Antibody Fv design against a hemerythrin family protein

The target was a hemerythrin family protein from Bacillota: MAIKWNETLAVGVSEIDEQHRGLFDMLSRLLEACNQGKGKETVGSMIDFLEDYAAKHFSSEEKLQIASGYPQYKAHQGMHREYLQNVAGLRAKLEEQGPTLSFVITVNKTVVDWITNHIKKADRELGQHLQSKSK

The starting Fv, numbered sequentially along each chain, was: VH: QVQLQQSGAELARPGASVKLSCKATGYTDRVSWMQWVKQRPGQGMEWIGAIQPFIDTTRYTQKFKGKATLTADKSSSTAFMQLRSLASEDSAVYYCARGGEDSSFSGMAYWGQGTTLTVSS VL: QAVVTQESALTTSPGETVTLTCRSSTGAVTLANPVNWVQEKPDHLFTGLIGGTLDRAPGVPARFSGSLIGDKAALTITGAQTEDEAIYFCALHYRDHLVFGGGTKLTVL

Modelled complex:
Amino acid sequence: MAIKWNETLAVGVSEIDEQHRGLFDMLSRLLEACNQGKGKETVGSMIDFLEDYAAKHFSSEEKLQIASGYPQYKAHQGMHREYLQNVAGLRAKLEEQGPTLSFVITVNKTVVDWITNHIKKADRELGQHLQSKSK
Amino acid sequence: QVQLQQSGAELARPGASVKLSCKATGYTDRVSWMQWVKQRPGQGMEWIGAIQPFIDTTRYTQKFKGKATLTADKSSSTAFMQLRSLASEDSAVYYCARGGEDSSFSGMAYWGQGTTLTVSS
Amino acid sequence: QAVVTQESALTTSPGETVTLTCRSSTGAVTLANPVNWVQEKPDHLFTGLIGGTLDRAPGVPARFSGSLIGDKAALTITGAQTEDEAIYFCALHYRDHLVFGGGTKLTVL
């Protein structure tokens, strides 16, 4: 299973782009662990890391929004909270189902697809705002 | 309190390899990157690269691809840098640096004490 | 390929306000490409002062501040002290690399 960053996802903000690359790497490793038959404990610790990483990534984005006076801050923050709830929900699914094919499908639909669309829409708008602030 | 403890001074001959270490203590955070920096007298600072230890992801300046290899041991909270095919221009002080409890790639709040590498014939 | 430029040397006096700048060859420095400021004191003693262009690191005195001024990042020392005599580096985060400037030697007389 290869979930891969590509340059069409770049938003032009170096810390955000690096953190997005990290999220994709994490998701790829999580899905590979399921493919390799790793147990609930191992996959669960990867979900914990993903949750922590995503929370810190969103905190970094929100800090930039506040520092730059980004007008859509409230809406963007709401999207981040929804995403973190989805990642937290993966733990319950893992406990119920184990690292099965059904769990893999859940991760792709509720996390991978979501973050890809969020980047293409909301984070690109933020990136354009941050790049224009020096004027 | 975050502390970075680097390995001791190294003396090497041209063509050899050396492996430098940087142990982090005082962290609860597993998302931070460890930076590696080279300083030669009169040459300023050069960023070599960085490693995220949990996912084993590395970034390198092009100049150091093939020269430096960054690795980490998660269980000991220790990052390593191997330098190969040593030459006189590799004589320098090498630093590790790390941010605090954030996910920033570029964090450099905390620095190790440096490791002096001398490459002489 | 980014080149980061700093003043080579500046002189100030105790109590004065001094501003160091950090310019990028890639264009104006914005929050999209943040800058770190690092202090080097004698005997290779390095301390991070500012991260993310604006944020003072824990334990750094309040007289140090980071900002954007025009198309450059800036480190301002408000009320310089004799112990602030040091070399100051900026490091720009551009794409997936950090790029250091050449450093500014600050003399406090």
């Amino acid at each position: 299973m290869a979930i891969k960053w590509n340059e069409t996802l770049a938003v032009g903000v170096s810390e955000i782009d690096e953190q997005h690359r990290g999220l994709f790497d994490m998701l790829s490793r999580l899905l590979e662990a399921c493919n390799q038959g790793k147990g609930k404990e191992t996959v669960g610790s990867m979900i914990d890391f993903l949750e922590d990483y995503a929370a810190k990534h969103f905190s970094s984005e929100e800090k930039l929004q506040i520092a730059s006076g980004y007008p859509q801050y409230k809406a963007h923050q709401g999207m981040h909270r929804e995403y973190l709830q989805n990642v937290a929900g993966l733990r319950a699914k893992l406990e119920e189902q184990g690292p099965t094919l059904s769990f893999v499908i859940t991760v792709n639909k509720t996390v991978v697809d979501w973050i890809t669309n969020h980047i293409k829409k909301a984070d690109r708008e933020l990136g354009q705002h941050l790049q224009s602030k020096s004027k | 309190q975050v502390q970075l403890q680097q390995s001791g001074a190294e003396l090497a001959r041209p063509g050899a390899s050396v492996k430098l270490s940087c142990k982090a203590t005082g962290y609860t955070d597993r998302v931070s990157w460890m930076q590696w920096v080279k300083q030669r007298p009169g040459q300023g600072m050069e960023w070599i690269g960085a490693i995220q230890p949990f996912i084993d992801t590395t970034r390198y300046t092009q100049k150091f691809k093939g020269k430096a290899t960054l690795t980490a041991d998660k269980s000991s909270s220790t990052a390593f840098m191997q330098l190969r095919s040593l030459a006189s221009e590799d004589s320098a002080v090498y630093y590790c640096a790390r941010g605090g409890e954030d996910s920033s790639f570029s964090g450099m709040a905390y620095w190790g004490q440096g490791t002096t590498l001398t490459v002489s014939s | 390929q980014a080149v980061v430029t700093q003043e080579s040397a500046l002189t100030t006096s105790p109590g004065e306000t001094v501003t160091l700048t950090c310019r990028s060859s890639t264009g104006a420095v914005t929050l999209a490409n943040p800058v770190n400021w690092v202090q080097e004191k004698p005997d290779h003693l390095f301390t991070g002062l500012i991260g993310g262009t604006l944020d003072r690191a824990p334990g750094v005195p309040a007289r140090f501040s980071g900002s954007l001024i025009g198309d450059k990042a800036a480190l301002t020392i408000t009320g310089a002290q004799t112990e602030d005599e040091a070399i100051y580096f900026c490091a720009l985060h551009y794409r997936d690399h950090l790029v250091f400037g050449g450093g500014t030697k600050l003399t406090v007389l």

All structures and effects on binding described here were predicted by computation, and none was measured.

The first step took the starting design as the template and put tryptophan in place of heavy Arg30, lysine in place of heavy Phe105 and phenylalanine in place of light Arg95. Predicted affinity was much lower. In the template, heavy Arg30 in CDR-H1 lay against target Phe49, while heavy Phe105 in CDR-H3 rested on target Glu18 and made a backbone hydrogen bond to target Glu15. Light Arg95 in CDR-L3 only grazed target Ser14 and Arg21. The variant could not be placed reliably on the target, so its contacts were unknown and no single edit could be blamed. None was kept.

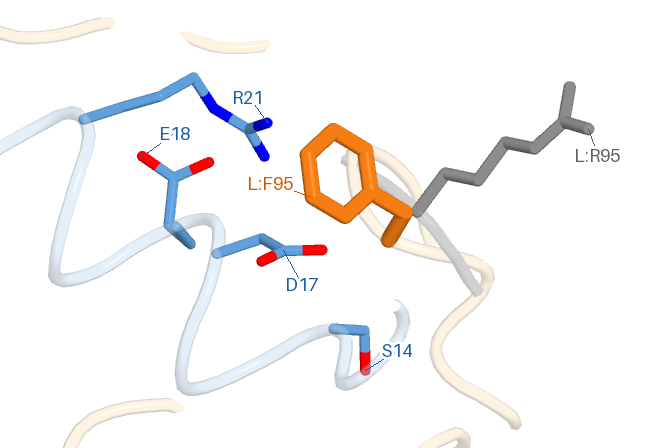
Phenylalanine (orange) in place of light Arg95 (gray), laid onto the template's pose, with target Ser14, Asp17, Glu18 and Arg21 in blue. In every panel, a dashed line is a polar contact in that particular model; the text counts only contacts that most of the models share.

The second step combined tyrosine in place of heavy Arg30, leucine in place of heavy Gln52 and asparagine in place of heavy Ile55. These edits were expected to reduce affinity greatly, and the template stood. In CDR-H2, heavy Gln52 had been at the fringe of target Phe49, whereas heavy Ile55 had nestled against target Met26, Arg29 and Phe49, with a backbone hydrogen bond to that arginine. A polar asparagine plausibly suited this largely greasy patch poorly, but with simultaneous edits and no dependable model of the complex, that remained a guess.

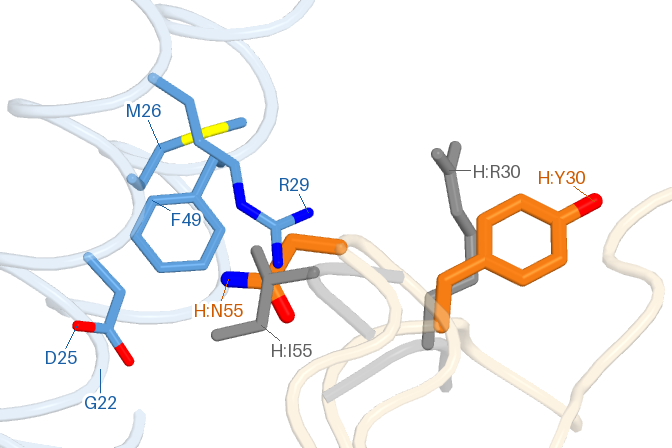
Asparagine in place of heavy Ile55 and tyrosine in place of heavy Arg30, near target Met26, Arg29 and Phe49.

The third step placed alanine in place of light Thr30 in CDR-L1. Predicted affinity was lower, and the edit was dropped. The threonine had leaned on Ser134 near the target's C terminus, which the alanine hardly reached. Removing a hydroxyl and a methyl group may have cost useful contact at this edge of the site.

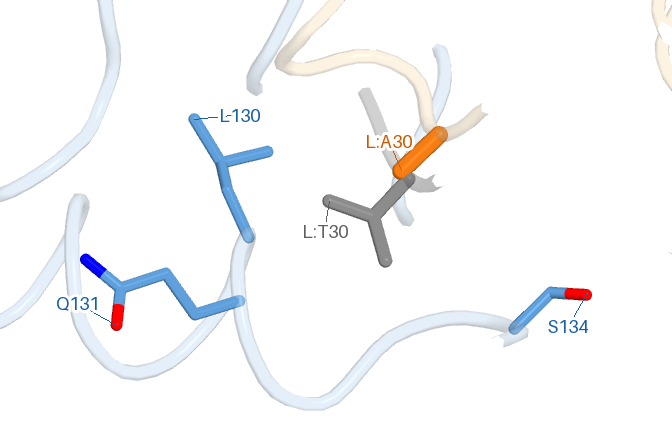
Alanine in place of light Thr30, with target Leu130, Gln131 and Ser134.

Phenylalanine in place of heavy Arg30, the fourth step, was expected to reduce affinity and was not adopted. The ring met target Phe49, as the arginine had, but neighbouring heavy Val31 lost its contact with target Lys56. Pairing aromatic rings apparently did not make up for removing a flexible, positive side chain near the target's acidic Asp48 and Asp52.

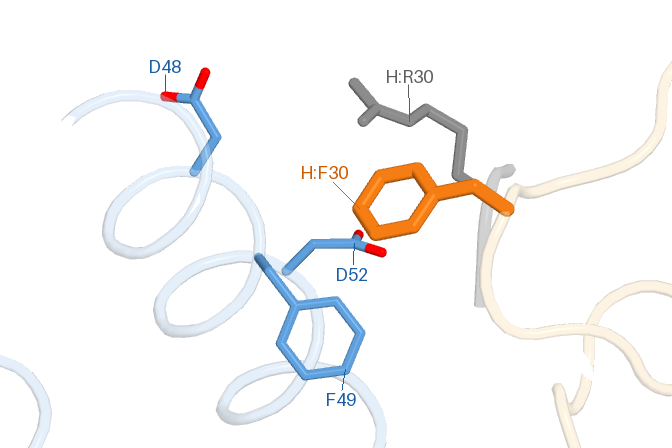
Phenylalanine in place of heavy Arg30, with target Asp48, Phe49 and Asp52.

In the fifth step, threonine went in place of light Asn33 in CDR-L1. Predicted affinity was higher, and this variant became the template. Old and new residues alike only brushed target Ser14. Elsewhere, light Arg95 gained a backbone hydrogen bond to that serine and light His93 lost a hydrogen bond to it. Heavy Trp33 also parted from target Glu18, and heavy Thr57 gave up its hydrogen bond to target Asp25. These contacts did not readily explain the gain, although the branched threonine may have changed how the loop sat.

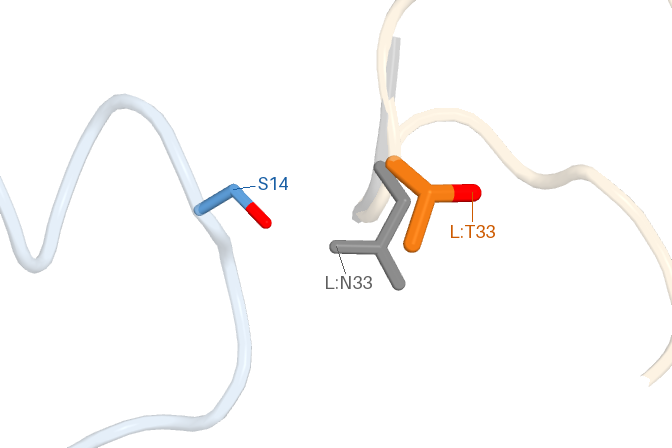
Threonine in place of light Asn33, beside target Ser14.

The sixth step, asparagine in place of heavy Glu101 in CDR-H3, gave a lower predicted affinity and was set aside. Neither residue had more than marginal contact with target Lys56, but the surrounding loop rearranged. Heavy Phe105 came against target Gln19, Tyr53 and Lys56, while heavy Ser104 lost its hydrogen bond to target Gln19 and its contact with the lysine. A salt bridge that this template made between heavy Arg59 and target Asp25 also disappeared. The glutamate's negative charge may have helped to position the loop near the lysine.

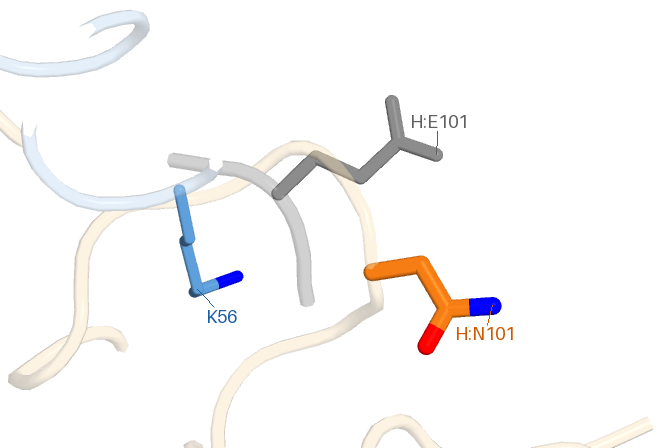
Asparagine in place of heavy Glu101 near target Lys56, with the old binder laid onto the new pose.

The seventh step brought lysine in place of heavy Arg30, aspartate in place of heavy Ser106 and methionine in place of light Asp55. Predicted affinity was far lower, so the template was unchanged. By now heavy Arg30 formed a salt bridge with target Asp52 besides lying along target Phe49, and the lysine scarcely engaged either. Heavy Ser106 in CDR-H3 had held target Glu15 through backbone and side-chain hydrogen bonds, whereas the aspartate set a like charge beside it. In CDR-L2, the methionine touched target Lys63 but could not reproduce the salt bridge of light Asp55. Each edit removed a polar interaction, so any could have contributed, and new contacts from heavy Asp102 and Phe105 did not compensate.

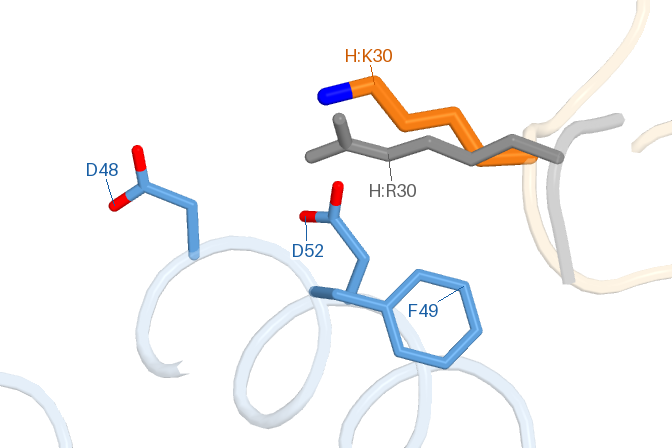
Lysine in place of heavy Arg30, with target Asp48, Phe49 and Asp52.

Serine in place of light Pro34 in CDR-L1 was the eighth step. It was expected to enhance affinity and joined light Thr33 in the template. The proline had only skimmed target Ser14 and Glu15, while the serine settled against the glutamate. Light Arg95 gained a salt bridge with target Glu7 and heavy Ser103 reached target Tyr53, although heavy Gly100 and Ser104 let go of target Lys56, and the latter of target Gln19 too. A small polar residue with a freer backbone probably fitted beside the glutamate more easily than the rigid proline ring.

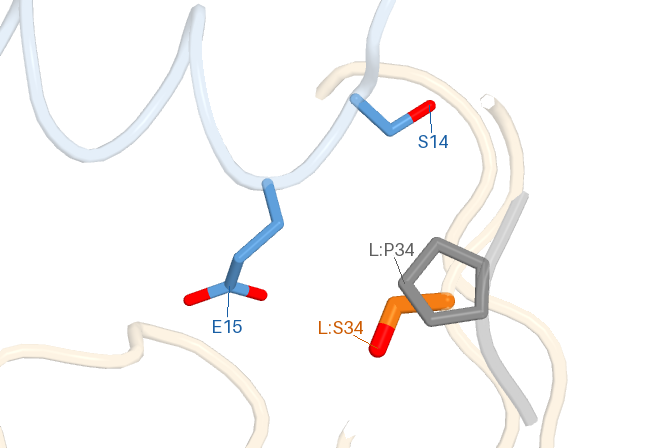
Serine in place of light Pro34, with target Ser14 and Glu15.

The ninth step tried glycine in place of heavy Thr57, aspartate in place of heavy Ser103 and leucine in place of heavy Phe105. The combination had a lower predicted affinity and was discarded. The threonine's faint contact with target Asp25 vanished. The serine had hydrogen-bonded to target Gln19 and touched target Tyr53, whereas the aspartate made a backbone hydrogen bond to target Lys56, as did heavy Gly100. The leucine lay among target Gln19, Tyr53, Lys56 and His57, away from the phenylalanine's place on target Glu18. Its wider reach brought no net benefit, and the contacts did not show which edit was responsible.

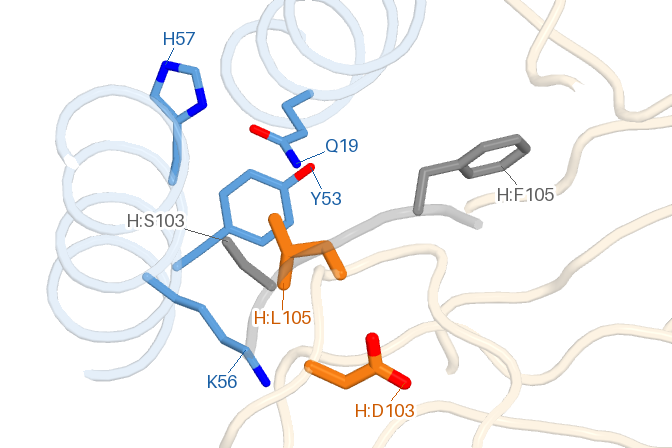
Leucine in place of heavy Phe105 and aspartate in place of heavy Ser103 near target Gln19, Tyr53, Lys56 and His57, with the old binder laid onto the new pose.

With glycine in place of heavy Ser103, the tenth step left predicted affinity essentially unchanged, and the template kept its serine. The glycine gave up the contact with target Tyr53 but still hydrogen-bonded to target Gln19, now through the backbone. The serine side chain therefore seemed dispensable.

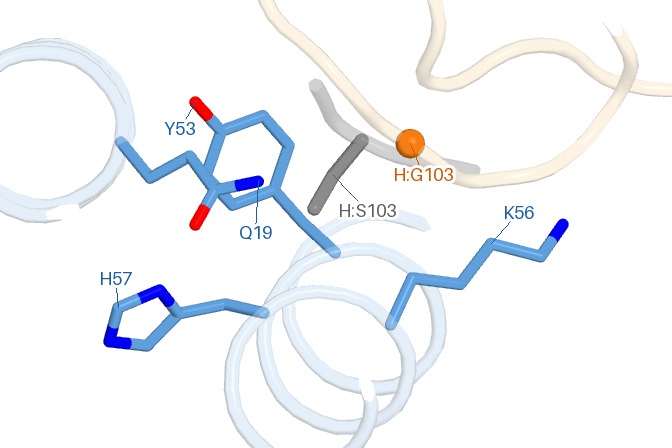
Glycine in place of heavy Ser103, with target Gln19, Tyr53, Lys56 and His57.

The eleventh step introduced tyrosine in place of heavy Val31, asparagine in place of heavy Ser104 and asparagine in place of light Val29. A large reduction in affinity was expected, and the edits went no further. Heavy Val31 had fitted against Asp52, Tyr53 and Lys56 on a target helix, and the tyrosine exchanged target Tyr53 for Phe49. Heavy position 104 stayed against target Glu15, and light position 29 had no lasting target contact in either form. Meanwhile heavy Gln52, Arg59 and Ser103 lost their packing with target Phe49, Glu18 and Tyr53, respectively. The bulky tyrosine may have displaced the heavy loops, though its effect was not isolated.

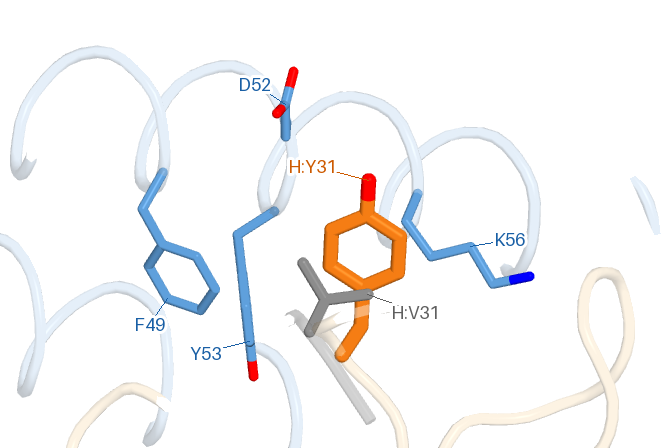
Tyrosine in place of heavy Val31, with target Phe49, Asp52, Tyr53 and Lys56.

For the twelfth step, valine in place of light Thr30, predicted affinity was lower and the threonine stayed. In this template it lightly touched target Leu130, Gln131 and Lys133, of which valine brushed only the glutamine. Nearby, light Ala32 lost both its backbone-to-backbone hydrogen bond with target Ser14 and its contact with target Gln131. Valine has threonine's shape without the hydroxyl, so this result and the earlier alanine suggested that the hydroxyl helped to keep CDR-L1 seated.

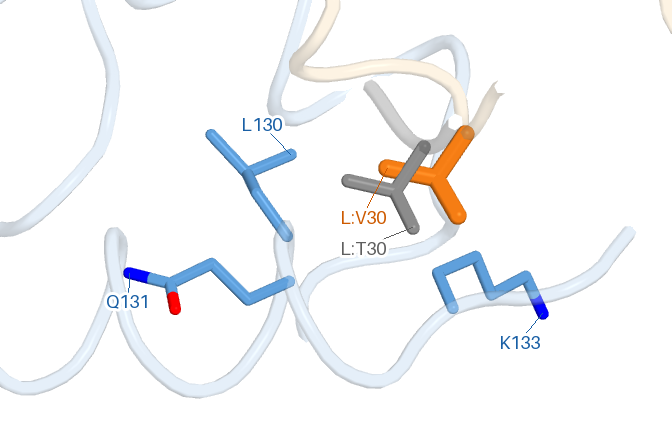
Valine in place of light Thr30, with target Leu130, Gln131 and Lys133.

The thirteenth step put proline in place of heavy Ile55. It was expected to reduce affinity sharply and was rejected. Proline still met target Met26 and Arg29, but it lacked the isoleucine's contact with target Phe49 and the backbone hydrogen bond to target Arg29. Heavy Arg30 and Gln52 came away from that phenylalanine as well, and gains elsewhere, such as heavy Phe105 meeting target Gln19, did not offset the losses. Proline's short reach and constrained backbone probably loosened the cover over this hydrophobic patch.

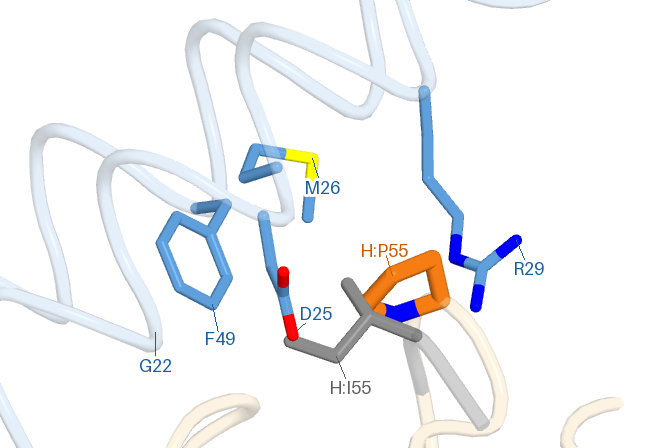
Proline in place of heavy Ile55, with target Met26, Arg29 and Phe49.

The fourteenth step made three edits: isoleucine in place of heavy Phe54, methionine in place of heavy Arg59 and glutamate in place of light Asp96. Predicted affinity was higher, and all three entered the template. In CDR-H2, the isoleucine preserved the contact with target Phe49, and the methionine stayed against target Glu18 while giving up the arginine's salt bridges with target Glu18 and Asp25. In CDR-L3, the aspartate had hardly reached target Glu18 and Arg21, but the longer glutamate made a backbone hydrogen bond to the former and a salt bridge with the latter. Heavy Ile55 added target Gly22, and heavy Phe105 moved from target Glu18 to Gln19 and Tyr53, while heavy Ser103 and light His93 lost some packing. The glutamate's reach and the removal of a positive charge near target Arg21 may have worked together, but no edit could be credited alone.

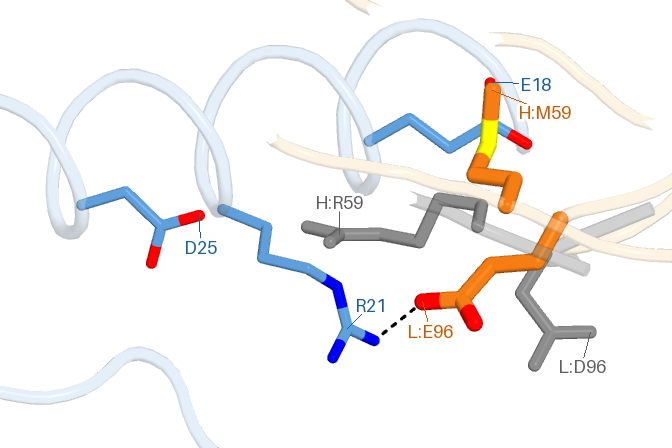
Methionine in place of heavy Arg59 and glutamate in place of light Asp96, with target Glu18, Arg21 and Asp25.

In the fifteenth step, tryptophan in place of heavy Arg30 was tried by itself. Predicted affinity was much lower, and the arginine was retained. The indole lay against target Phe49, but the salt bridge with target Asp52 was gone. Farther away, light Thr30 met target Lys133 and light Glu96 drew close to the like charge of target Glu7. As with phenylalanine, an aromatic ring seemed to replace the arginine's nonpolar contact while offering nothing to the acidic surface beside it.

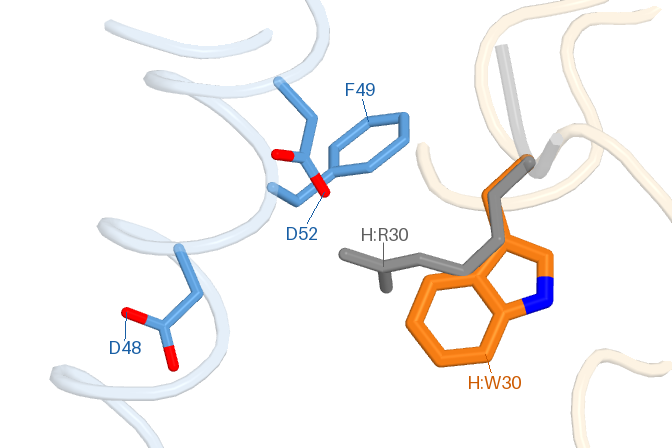
Tryptophan in place of heavy Arg30, with target Asp48, Phe49 and Asp52.

Glutamine in place of heavy Phe105, the sixteenth step, was expected to reduce affinity and was not carried forward. The phenylalanine had sat among target Gln19, Tyr53, Lys56 and His57. Glutamine lost the histidine, kept the others and added a hydrogen bond to the tyrosine. Light Glu96 also pressed against target Arg21 and approached the negative charge of target Glu7. The new hydrogen bond was apparently worth less than the ring's broad nonpolar surface.

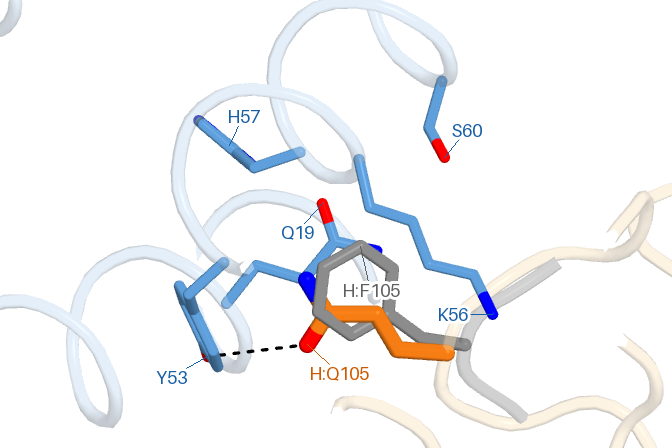
Glutamine in place of heavy Phe105, with target Gln19, Tyr53, Lys56 and His57.

The best design was the template from the fourteenth step, which differed from the start by heavy Ile54 and Met59 and light Thr33, Ser34 and Glu96. Its predicted affinity was far higher than that of the starting design, and its interface was modelled with confidence.

Its sequence was: VH: QVQLQQSGAELARPGASVKLSCKATGYTDRVSWMQWVKQRPGQGMEWIGAIQPIIDTTMYTQKFKGKATLTADKSSSTAFMQLRSLASEDSAVYYCARGGEDSSFSGMAYWGQGTTLTVSS VL: QAVVTQESALTTSPGETVTLTCRSSTGAVTLATSVNWVQEKPDHLFTGLIGGTLDRAPGVPARFSGSLIGDKAALTITGAQTEDEAIYFCALHYREHLVFGGGTKLTVL

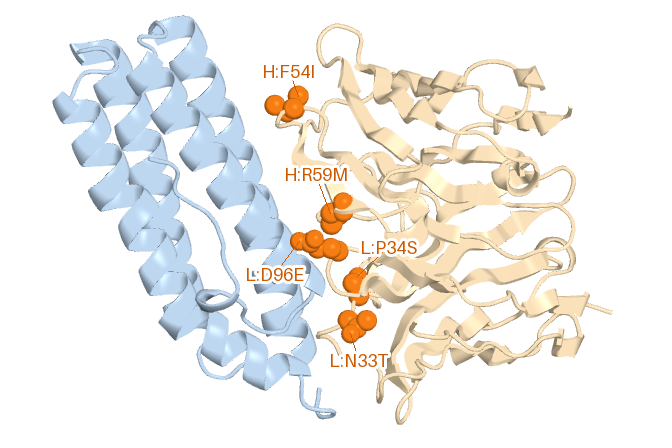
The whole final complex, with the target in pale blue, the binder in pale orange and the side chains that differ from the start as orange spheres.

On the heavy chain, the predictions favored nonpolar cover for the target's helices with complementary charges alongside. Heavy Ile54 and Ile55 covered target Phe49, with the latter extending to target Gly22, Met26 and Arg29. Compact heavy Val31 and aromatic heavy Phe105 shared target Tyr53 and Lys56. Arginine was preferred at heavy position 30, where it both touched target Phe49 and paired with target Asp52, while acidic heavy Asp29 paired with target Lys56.

Around target Ser14, Glu15 and Glu18, the predictions favored small or hydrogen-bonding residues, namely heavy Ser106 and light Ala32, Ser34 and His93, with threonines at light positions 30 and 33 perhaps supporting the loop. Long charged side chains served CDR-L3, where light Arg95 paired with target Glu7 and Asp17, and light Glu96 with target Arg21. Light Leu31 supplied nonpolar contact with target Ala67, Ser68 and Leu130, although it was never varied.

Single edits gave the clearest predictions of what to avoid: aromatic rings at heavy 30, proline at heavy 55, asparagine at heavy 101, glutamine at heavy 105 and loss of the hydroxyl at light 30. Bulk at heavy 31, an acid facing target Glu15 and loss of the salt bridge from light Asp55 to target Lys63 also looked unfavorable, but were tried only alongside other edits.